# Antibody Fv mutants against a bacterial ACT domain-containing protein

Target, a bacterial ACT domain-containing protein: MPRGNMIFFTNDDKPGVIGGIGTVLGKCNVNIAGMHLGRERQGGRALALLLVDDPVRTEVIEQVRKLANILSAKVVRV

Starting Fv, numbered sequentially along each chain: VH: EVQLQQSGPELVKPGASVKISCKASGYTFTSHPMNWVKQSHGKNLEWIGLINPGNGETRYNQKFKGKATLTVDKSSRTAYMELLSLTSEDSAVYYCARLNSKLPTMDVWGAGTTVTVSS VL: DIQMTQTTSSLSASLGDRVTISCRASQDVDIFLHWYQQKPDGTVNLLIFYVVFLQSGVPSRFSGSGSGTDYSLTISNLEQEDIATYFCQQIRSSPTTFGGGTKLEIK

Computed backbone of the complex, before any changes:
Amino acid sequence: MPRGNMIFFTNDDKPGVIGGIGTVLGKCNVNIAGMHLGRERQGGRALALLLVDDPVRTEVIEQVRKLANILSAKVVRV
Amino acid sequence: EVQLQQSGPELVKPGASVKISCKASGYTFTSHPMNWVKQSHGKNLEWIGLINPGNGETRYNQKFKGKATLTVDKSSRTAYMELLSLTSEDSAVYYCARLNSKLPTMDVWGAGTTVTVSS
Amino acid sequence: DIQMTQTTSSLSASLGDRVTISCRASQDVDIFLHWYQQKPDGTVNLLIFYVVFLQSGVPSRFSGSGSGTDYSLTISNLEQEDIATYFCQQIRSSPTTFGGGTKLEIK
């Protein structure tokens, strides 16, 4: 089975949102291996999937959730 | 270029068995589990199972336990599916499909192998 | 097993149309839903993963949406090459299961 660690989040489409997440992850020593950006056609909701190298600790995801313009965040492991 | 080359069509009699192949090229075979999918009547897709070529580990849809057996040959980069005790219900197109290494997606599919069971 | 239902089995539309294909799950599948395209020659391509993300090489006229049990795929400017059958797939629960497919034809 493939192994992967992912953060899936939804956000307001504002400048600096992705940068803010990158700063939190960098400070927590989480390396971003890849990124996918998406938008629902009807709702215009901005969505992102970050592939990360290591399992994401609870305190890290909580810090992401506290960032301005983050509407939701969840950790996905496969 | 990533490719999955499936063996040619099979015409078989009820009660027989058949083994179809899926040869991989253009990527690290052992890093990507191989799925098998049945398509009946040109429409309905059913997941049969998957095999991890790195360690030989398999997972089966319970519906296909006893019907399908998945194996690999690492040296030839080939995945195999054997179907046992064939009936007309087994007539279908069978696909192999590679699982992505980071995402649970079937990102590359073979062209399919048609199996026709007739008397 | 989670049952995936595509109630529209066949759909006919004109070039340039906006087309929406629906998929319903028997229980909540959250973000764990993908879309595949099967061309008339049998070729199968991953189209959209995790509801909204386009696979590399997929034109931007394709989009996905939905949550819970209701999901959709939209083609915003139908082209001849979009003649295909479209399948949703849930990956939340084993075994992974597919919708019955929606065949799209151009009038």

All structures and effects on binding described here were computed, not measured.

## The heavy-chain loops and light CDR-L2

The first mutant, heavy L103F in CDR-H3, was predicted to bind worse than its parent, the starting Fv. Heavy Leu103 had only grazed target Met6, His36, Leu49 and Leu51. A larger hydrophobic side chain might seem a natural way to tighten such loose contacts, but the mutant could not be placed reliably on the target. A rigid ring may not have fitted where the more flexible leucine did. The mutation was dropped.

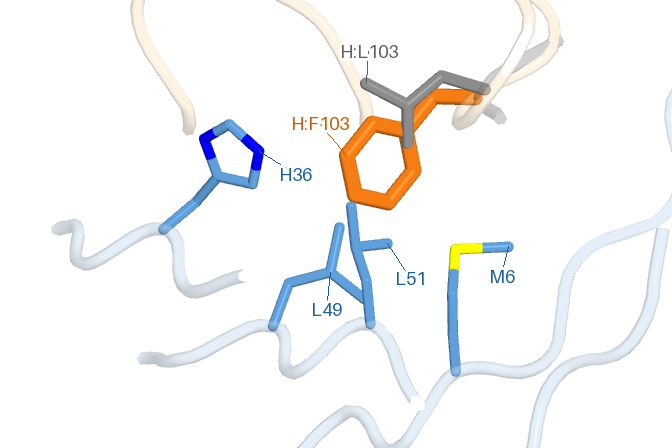
Heavy L103F laid onto the parent's pose near target Met6, His36, Leu49 and Leu51, with the old side chain gray, the new one orange and target residues blue. Only one of the repeated predictions is pictured each time, with dashes for its possible hydrogen bonds; only those that persist from model to model count as bonds in the text.

Light Y50F, in CDR-L2, left predicted binding about the same. Light Tyr50 had rested against target Met6 and Leu49, and phenylalanine did likewise. The two side chains differ only by a hydroxyl, which suggested that the ring was the useful part against these nonpolar partners. The parent stayed as it was.

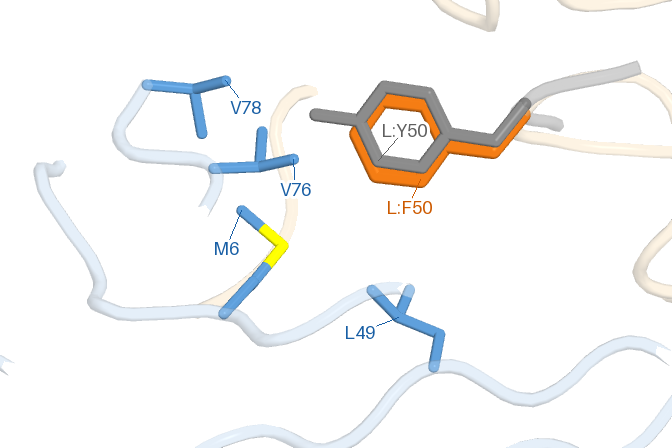
Light Y50F with target Met6, Leu49, Val76 and Val78.

With heavy L50N, in CDR-H2, the Fv was predicted to bind much as before. Neither leucine nor asparagine made a lasting contact with the target, which probably explains why a switch from nonpolar to polar mattered so little. Elsewhere, light Phe53 lost its contact with target Phe8, at no evident cost. This mutation was not kept either.

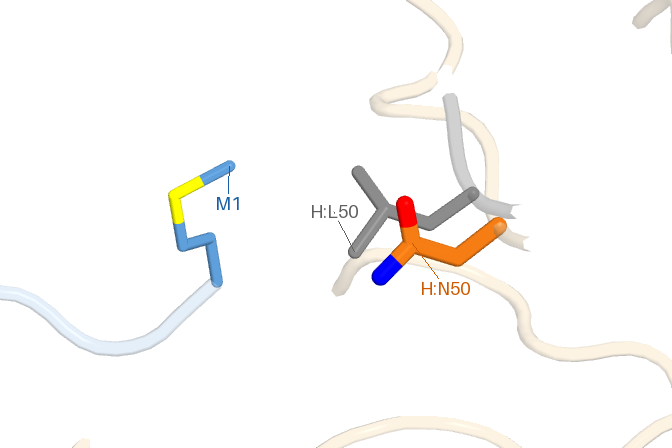
Heavy L50N with target Met1.

A mutant combining heavy N52R in CDR-H2 with heavy S101Y and K102F in CDR-H3 was predicted to bind worse. The original residues had all lightly brushed the target: heavy Asn52 at Met1, heavy Ser101 at Pro2 and Arg3, and heavy Lys102 at Arg3, Gly4, Leu51 and Val78. The mutant had no dependable bound arrangement. A long arginine and two aromatic rings may have crowded the target's N-terminal loop, but no single mutation could be blamed, and all were discarded.

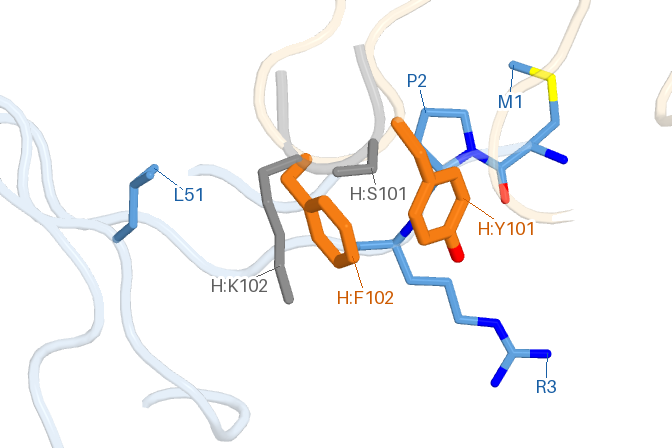
Heavy K102F and S101Y laid onto the parent's pose, with target Met1, Pro2, Arg3 and Leu51.

Worse binding was predicted for heavy L50I together with light F49W and F53L. Heavy Leu50 had no regular partner on the target, while light Phe49, a framework residue beside CDR-L2, leaned on target His36. Light Phe53, within that loop, spread across target Phe8, His36, Leu37, Gly38, Leu47, Ala48 and Leu49. How the mutant would sit remained uncertain. Enlarging one ring while removing the other could have spoiled the fit to these strands, although the effects could not be separated. The starting Fv remained the parent.

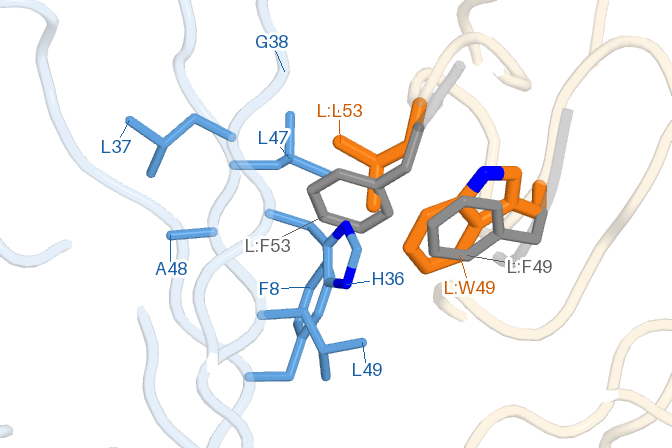
Light F53L and F49W with target Phe8, His36, Leu37, Gly38, Leu47, Ala48 and Leu49.

## CDR-H3 and the target's N-terminus

The mutant carrying heavy P33A, heavy S101G and light Y50F was predicted to bind better. In CDR-H1, heavy Ala33 touched target Met1 more faintly than proline had, while heavy Asn52 settled against that methionine. Heavy Gly101 retained serine's light contacts with target Pro2 and Arg3 and also came near Gly4 and Val78. Light Phe50 still lay against target Met6 and Leu49.

Y50F alone had been neutral, which pointed to the heavy-chain mutations or to the combination. Glycine has no side chain and allows unusual backbone angles, so it may have let CDR-H3 approach more closely, but its effect was not isolated. All three mutations passed into the new parent.

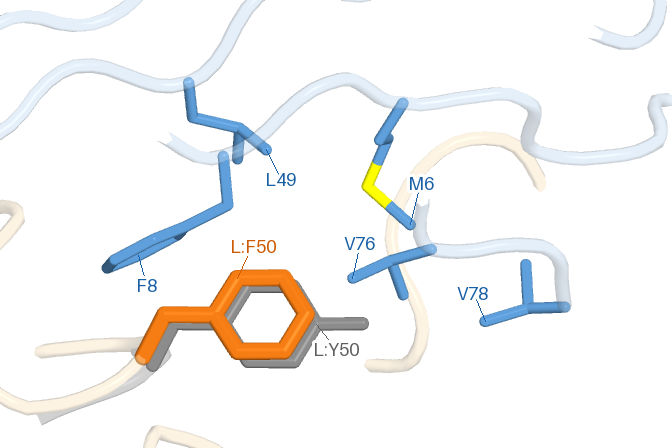
Light Y50F with target Met6, Phe8, Leu49, Val76 and Val78.

On this background, heavy L103S was predicted to bind worse and was set aside. Heavy Leu103 had again made only glancing contact with target Met6, His36, Leu49 and Leu51, yet the serine mutant could not be positioned with any certainty. Both a larger aromatic residue and a smaller polar one had now fared worse here. Leucine's size and nonpolar character plausibly suited this mostly hydrophobic patch, or helped to shape CDR-H3.

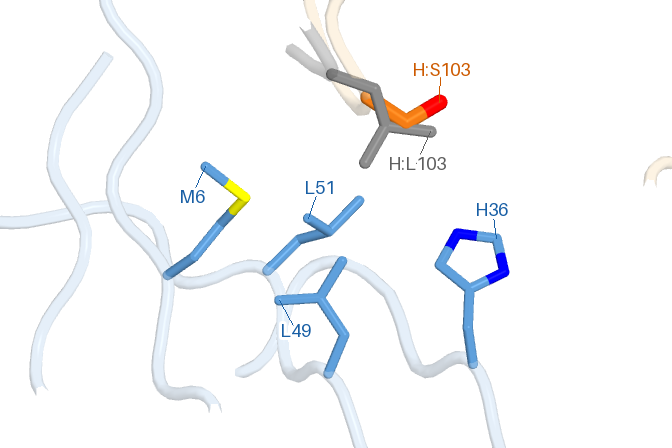
Heavy L103S with target Met6, His36, Leu49 and Leu51.

## The strands around target Phe8

Light I31L, in CDR-L1, was predicted to bind far better. Both isoleucine and leucine lay against target Phe8, so the visible differences arose elsewhere. Heavy Gly101 formed a backbone-to-backbone hydrogen bond with target Gly4, heavy Leu99 gained contact with target Val78, and heavy Pro104 with target Met6. Meanwhile, light Phe50 lost target Met6 and light Phe53 lost target Gly38.

Leucine branches one carbon farther from the backbone than isoleucine does. That change of shape may have let the whole Fv seat itself a little differently, to the benefit of CDR-H3. This mutant became the parent.

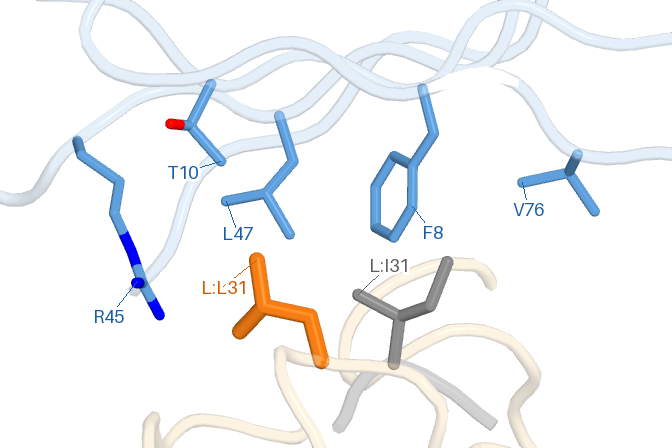
Light I31L with target Phe8, Thr10, Arg45, Leu47 and Val76.

Together, heavy S31N and A33V in CDR-H1 and heavy P104S in CDR-H3 gave a mutant predicted to bind far worse. Heavy Asn31 lost serine's faint contacts with target Met1 and Pro2, whereas heavy Val33 lay against Met1, as alanine did in this parent. Heavy Ser104 held on to target Val78 but not to Met6. Contacts also disappeared between heavy Leu99 and target Val78, light Phe32 and target Lys74, and light Phe49 and target Leu49.

Closer packing of heavy Leu103 against target Leu49 and Leu51, and of light Phe50 against target Met6, did not compensate. Losing proline's rigid, nonpolar ring may have loosened CDR-H3, though the other mutations could have contributed. None was retained.

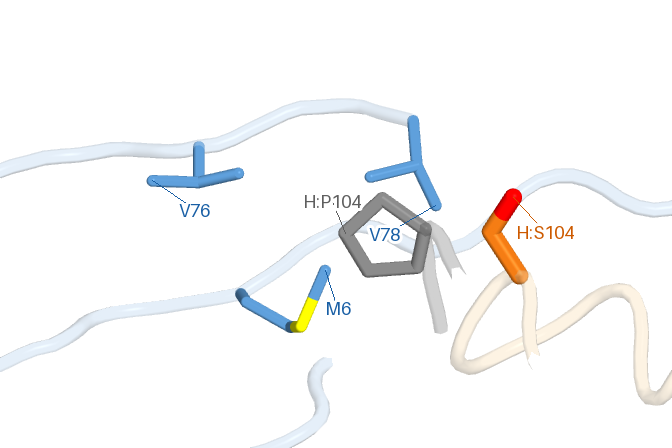
Heavy P104S with target Met6, Val76 and Val78.

Light F50V was predicted to bind far worse than the parent. Light Phe50 had spanned target Phe8 and Leu49, but the shorter valine reached only Phe8. Light Val52 and Phe53 gained contact with target Gly38, while CDR-H3 lost both the hydrogen bond to target Gly4 and the contact between heavy Leu99 and target Val78. Since tyrosine and phenylalanine had been interchangeable here, an aromatic ring seemed necessary to fill the space and support the pose. Phenylalanine stayed.

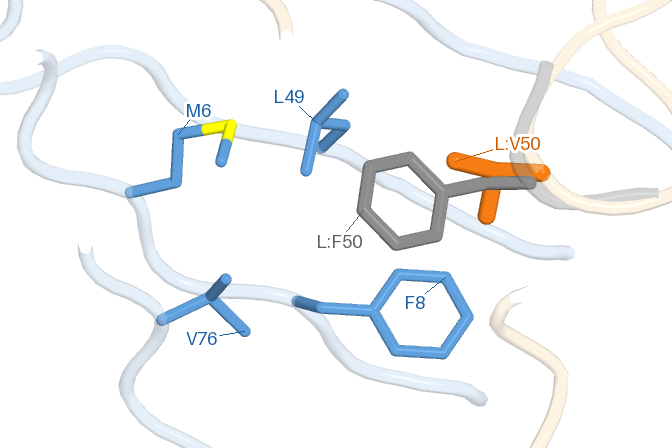
Light F50V with target Met6, Phe8, Leu49 and Val76.

For heavy S31K combined with light D30Y and F49V, the prediction was far worse binding. In the parent, heavy Ser31 skimmed target Met1 and Pro2, light Asp30 in CDR-L1 formed a salt bridge with target Lys74, and light Phe49 covered target His36 and Leu49. No trustworthy complex emerged for the mutant. Tyrosine could not supply the negative charge and valine offered less surface than a ring, so either might have hurt, as might the new lysine. The parent was unchanged.

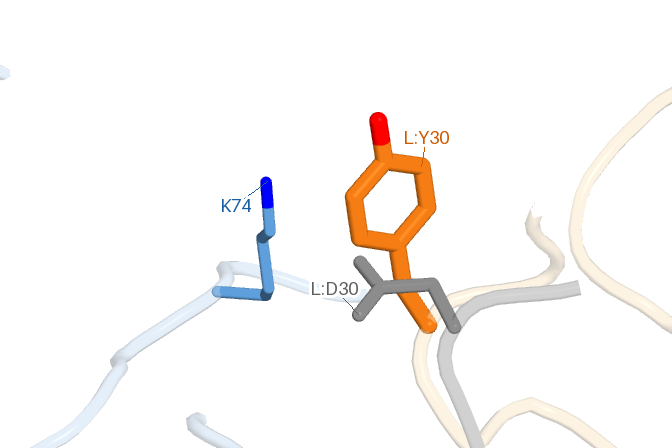
Light D30Y with target Lys74.

The CDR-L2 mutant light V52Y was predicted to bind far worse. Tyrosine preserved valine's contact with target Leu47 and added target Phe8, but the Fv shifted on the target. Light Phe50 picked up target Met6 and Val76, while the heavy chain lost its hydrogen bond to target Gly4, along with the contacts of its Ala33 and Leu99 with target Met1 and Val78. The bulky ring apparently gained local contact at the expense of the overall fit, and it was not carried forward.

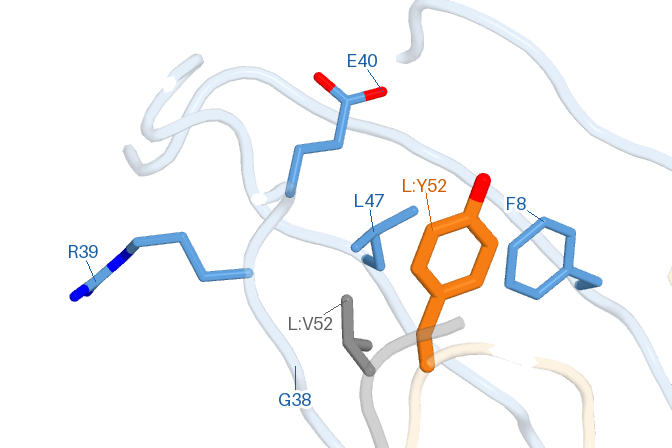
Light V52Y with target Phe8, Gly38, Arg39, Glu40 and Leu47.

## CDR-L1 and target Lys74

Light F32Y, in CDR-L1, made no appreciable difference to predicted binding. Either ring lay against target Lys74 and Val76, so the added hydroxyl seemed to be tolerated without helping. Light Asp30 gained a hydrogen bond to target Lys74 involving the backbone, but this brought no clear advantage, and the parent was kept.

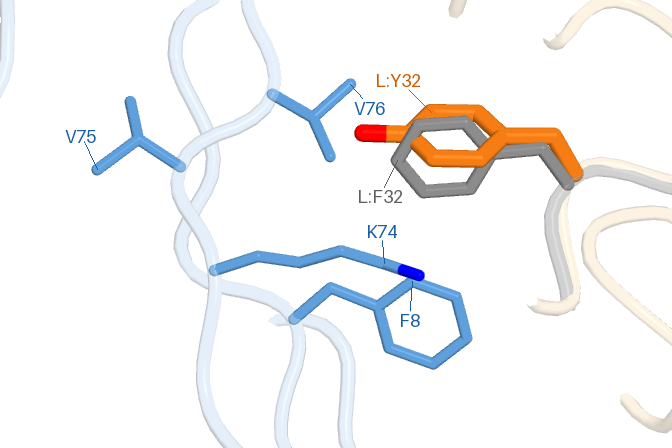
Light F32Y with target Phe8, Lys74, Val75 and Val76.

The combination of heavy L103F with light L31K and F50L was predicted to bind far worse. Heavy Leu103 had loosely bordered target Met6, Leu49, Leu51 and Val78, light Leu31 had rested on target Phe8, and light Phe50 on target Phe8 and Leu49. The mutant's placement was too uncertain to reveal new contacts. L103F had already been unfavorable alone, while the other mutations put a charge beside a hydrophobic ring and removed an aromatic side chain. Their separate shares were unknown, and all were dropped.

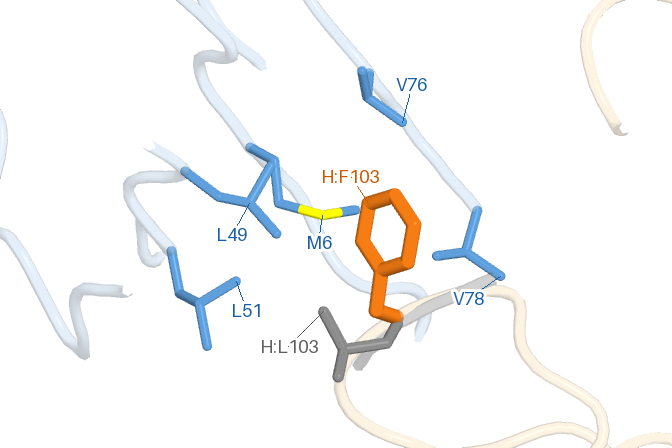
Heavy L103F laid onto the parent's pose, with target Met6, Leu49, Leu51, Val76 and Val78.

Better binding was predicted for light F32D. Aspartate gave up the ring's packing against target Lys74 and Val76 and formed a salt bridge with the lysine, joining light Asp30. Light Phe50 now reached target Val76, perhaps making up for the missing ring. Light Arg92 in CDR-L3 came close to target Lys74, a potentially repulsive pairing.

The backbone hydrogen bond between light Asp30 and target Lys74 appeared here too. Because it had accompanied the neutral F32Y, the added negative charge was the likelier source of the gain. F32D was carried into the parent.

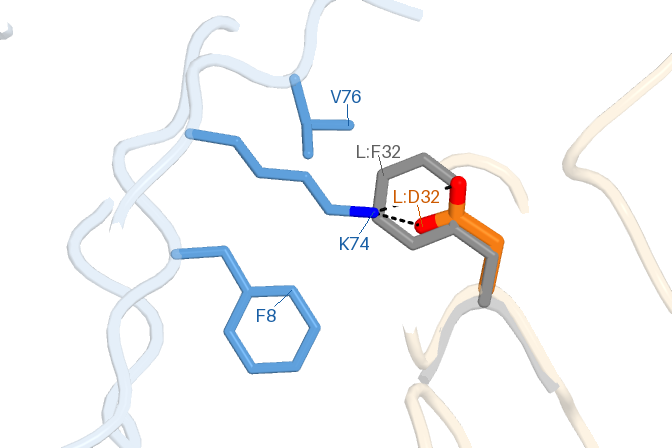
Light F32D with target Phe8, Lys74 and Val76.

## CDR-L2 and target His36 to Leu49

Light F53L, this time on its own, was predicted to bind worse. Leucine maintained contact with target His36, Leu37 and Leu49 but lost Phe8, Leu47 and Ala48. Light Val52 gained target Gly38, and the framework residues light Ser60 and Ser63 formed hydrogen bonds with target Arg41. These peripheral gains apparently could not replace a flat ring lying across neighboring strands, so phenylalanine was retained.

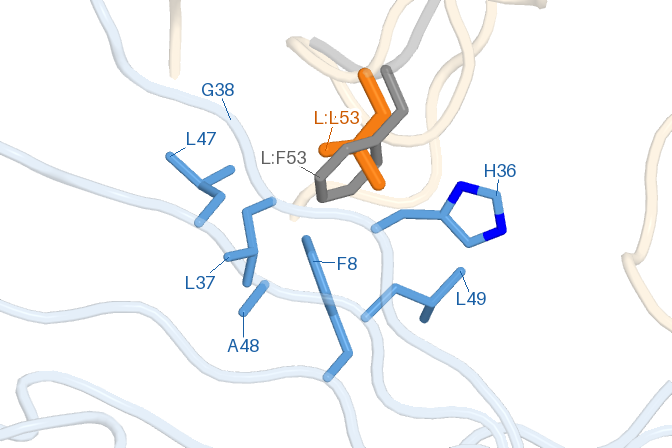
Light F53L with target Phe8, His36, Leu37, Gly38, Leu47, Ala48 and Leu49.

## The resulting Fv and what the target favors

The best design carried heavy P33A and S101G and light I31L, F32D and Y50F. It was predicted to bind far better than the starting Fv, and its interface was modelled with confidence.

Its sequence: VH: EVQLQQSGPELVKPGASVKISCKASGYTFTSHAMNWVKQSHGKNLEWIGLINPGNGETRYNQKFKGKATLTVDKSSRTAYMELLSLTSEDSAVYYCARLNGKLPTMDVWGAGTTVTVSS VL: DIQMTQTTSSLSASLGDRVTISCRASQDVDLDLHWYQQKPDGTVNLLIFFVVFLQSGVPSRFSGSGSGTDYSLTISNLEQEDIATYFCQQIRSSPTTFGGGTKLEIK

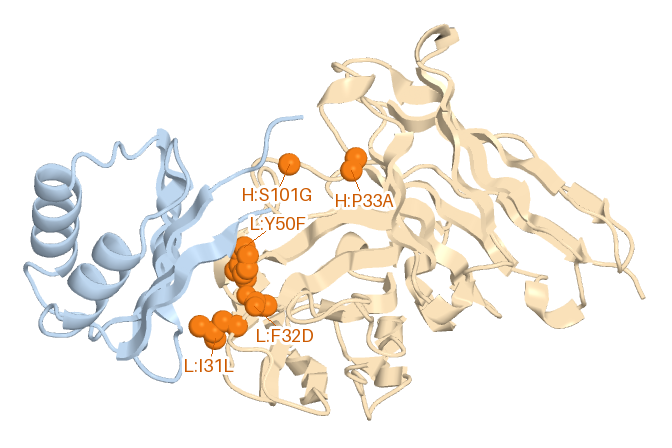
The whole final complex, with the target pale blue, the Fv pale orange and the side chains that differ from the start shown as orange spheres.

The predictions favored closely fitted nonpolar side chains over the target's strands, especially around Phe8, Leu47 and Leu49. That meant aromatic rings at light 50 and 53, leucine rather than isoleucine at light 31, and a compact valine at light 52. Light Phe49 covered target His36 and Leu49, although it was never varied alone. At the edge of this surface, target Lys74 favored negative charge, supplied by light Asp30 and Asp32, while the framework residues light Ser65 and Gly66 met target Glu40.

The heavy chain held the target's two ends. Heavy Ala33 and Asn52 lay against target Met1, and heavy Gly101 bonded to the backbone of target Gly4. Heavy Leu99 and Pro104 covered target Val78, with the proline also reaching Met6. Leucine was preferred at heavy 103 despite its faint contacts.

The predictions argued against shrinking the rings at light 50 and 53, placing a bulky ring at light 52, or replacing heavy Leu103 with a larger aromatic or a small polar residue. More tentatively, since the evidence came from combined mutations, they discouraged crowding the target's N-terminus or giving up heavy Pro104 or light Asp30. Above all, they favored side chains that let both chains sit well on the target at once.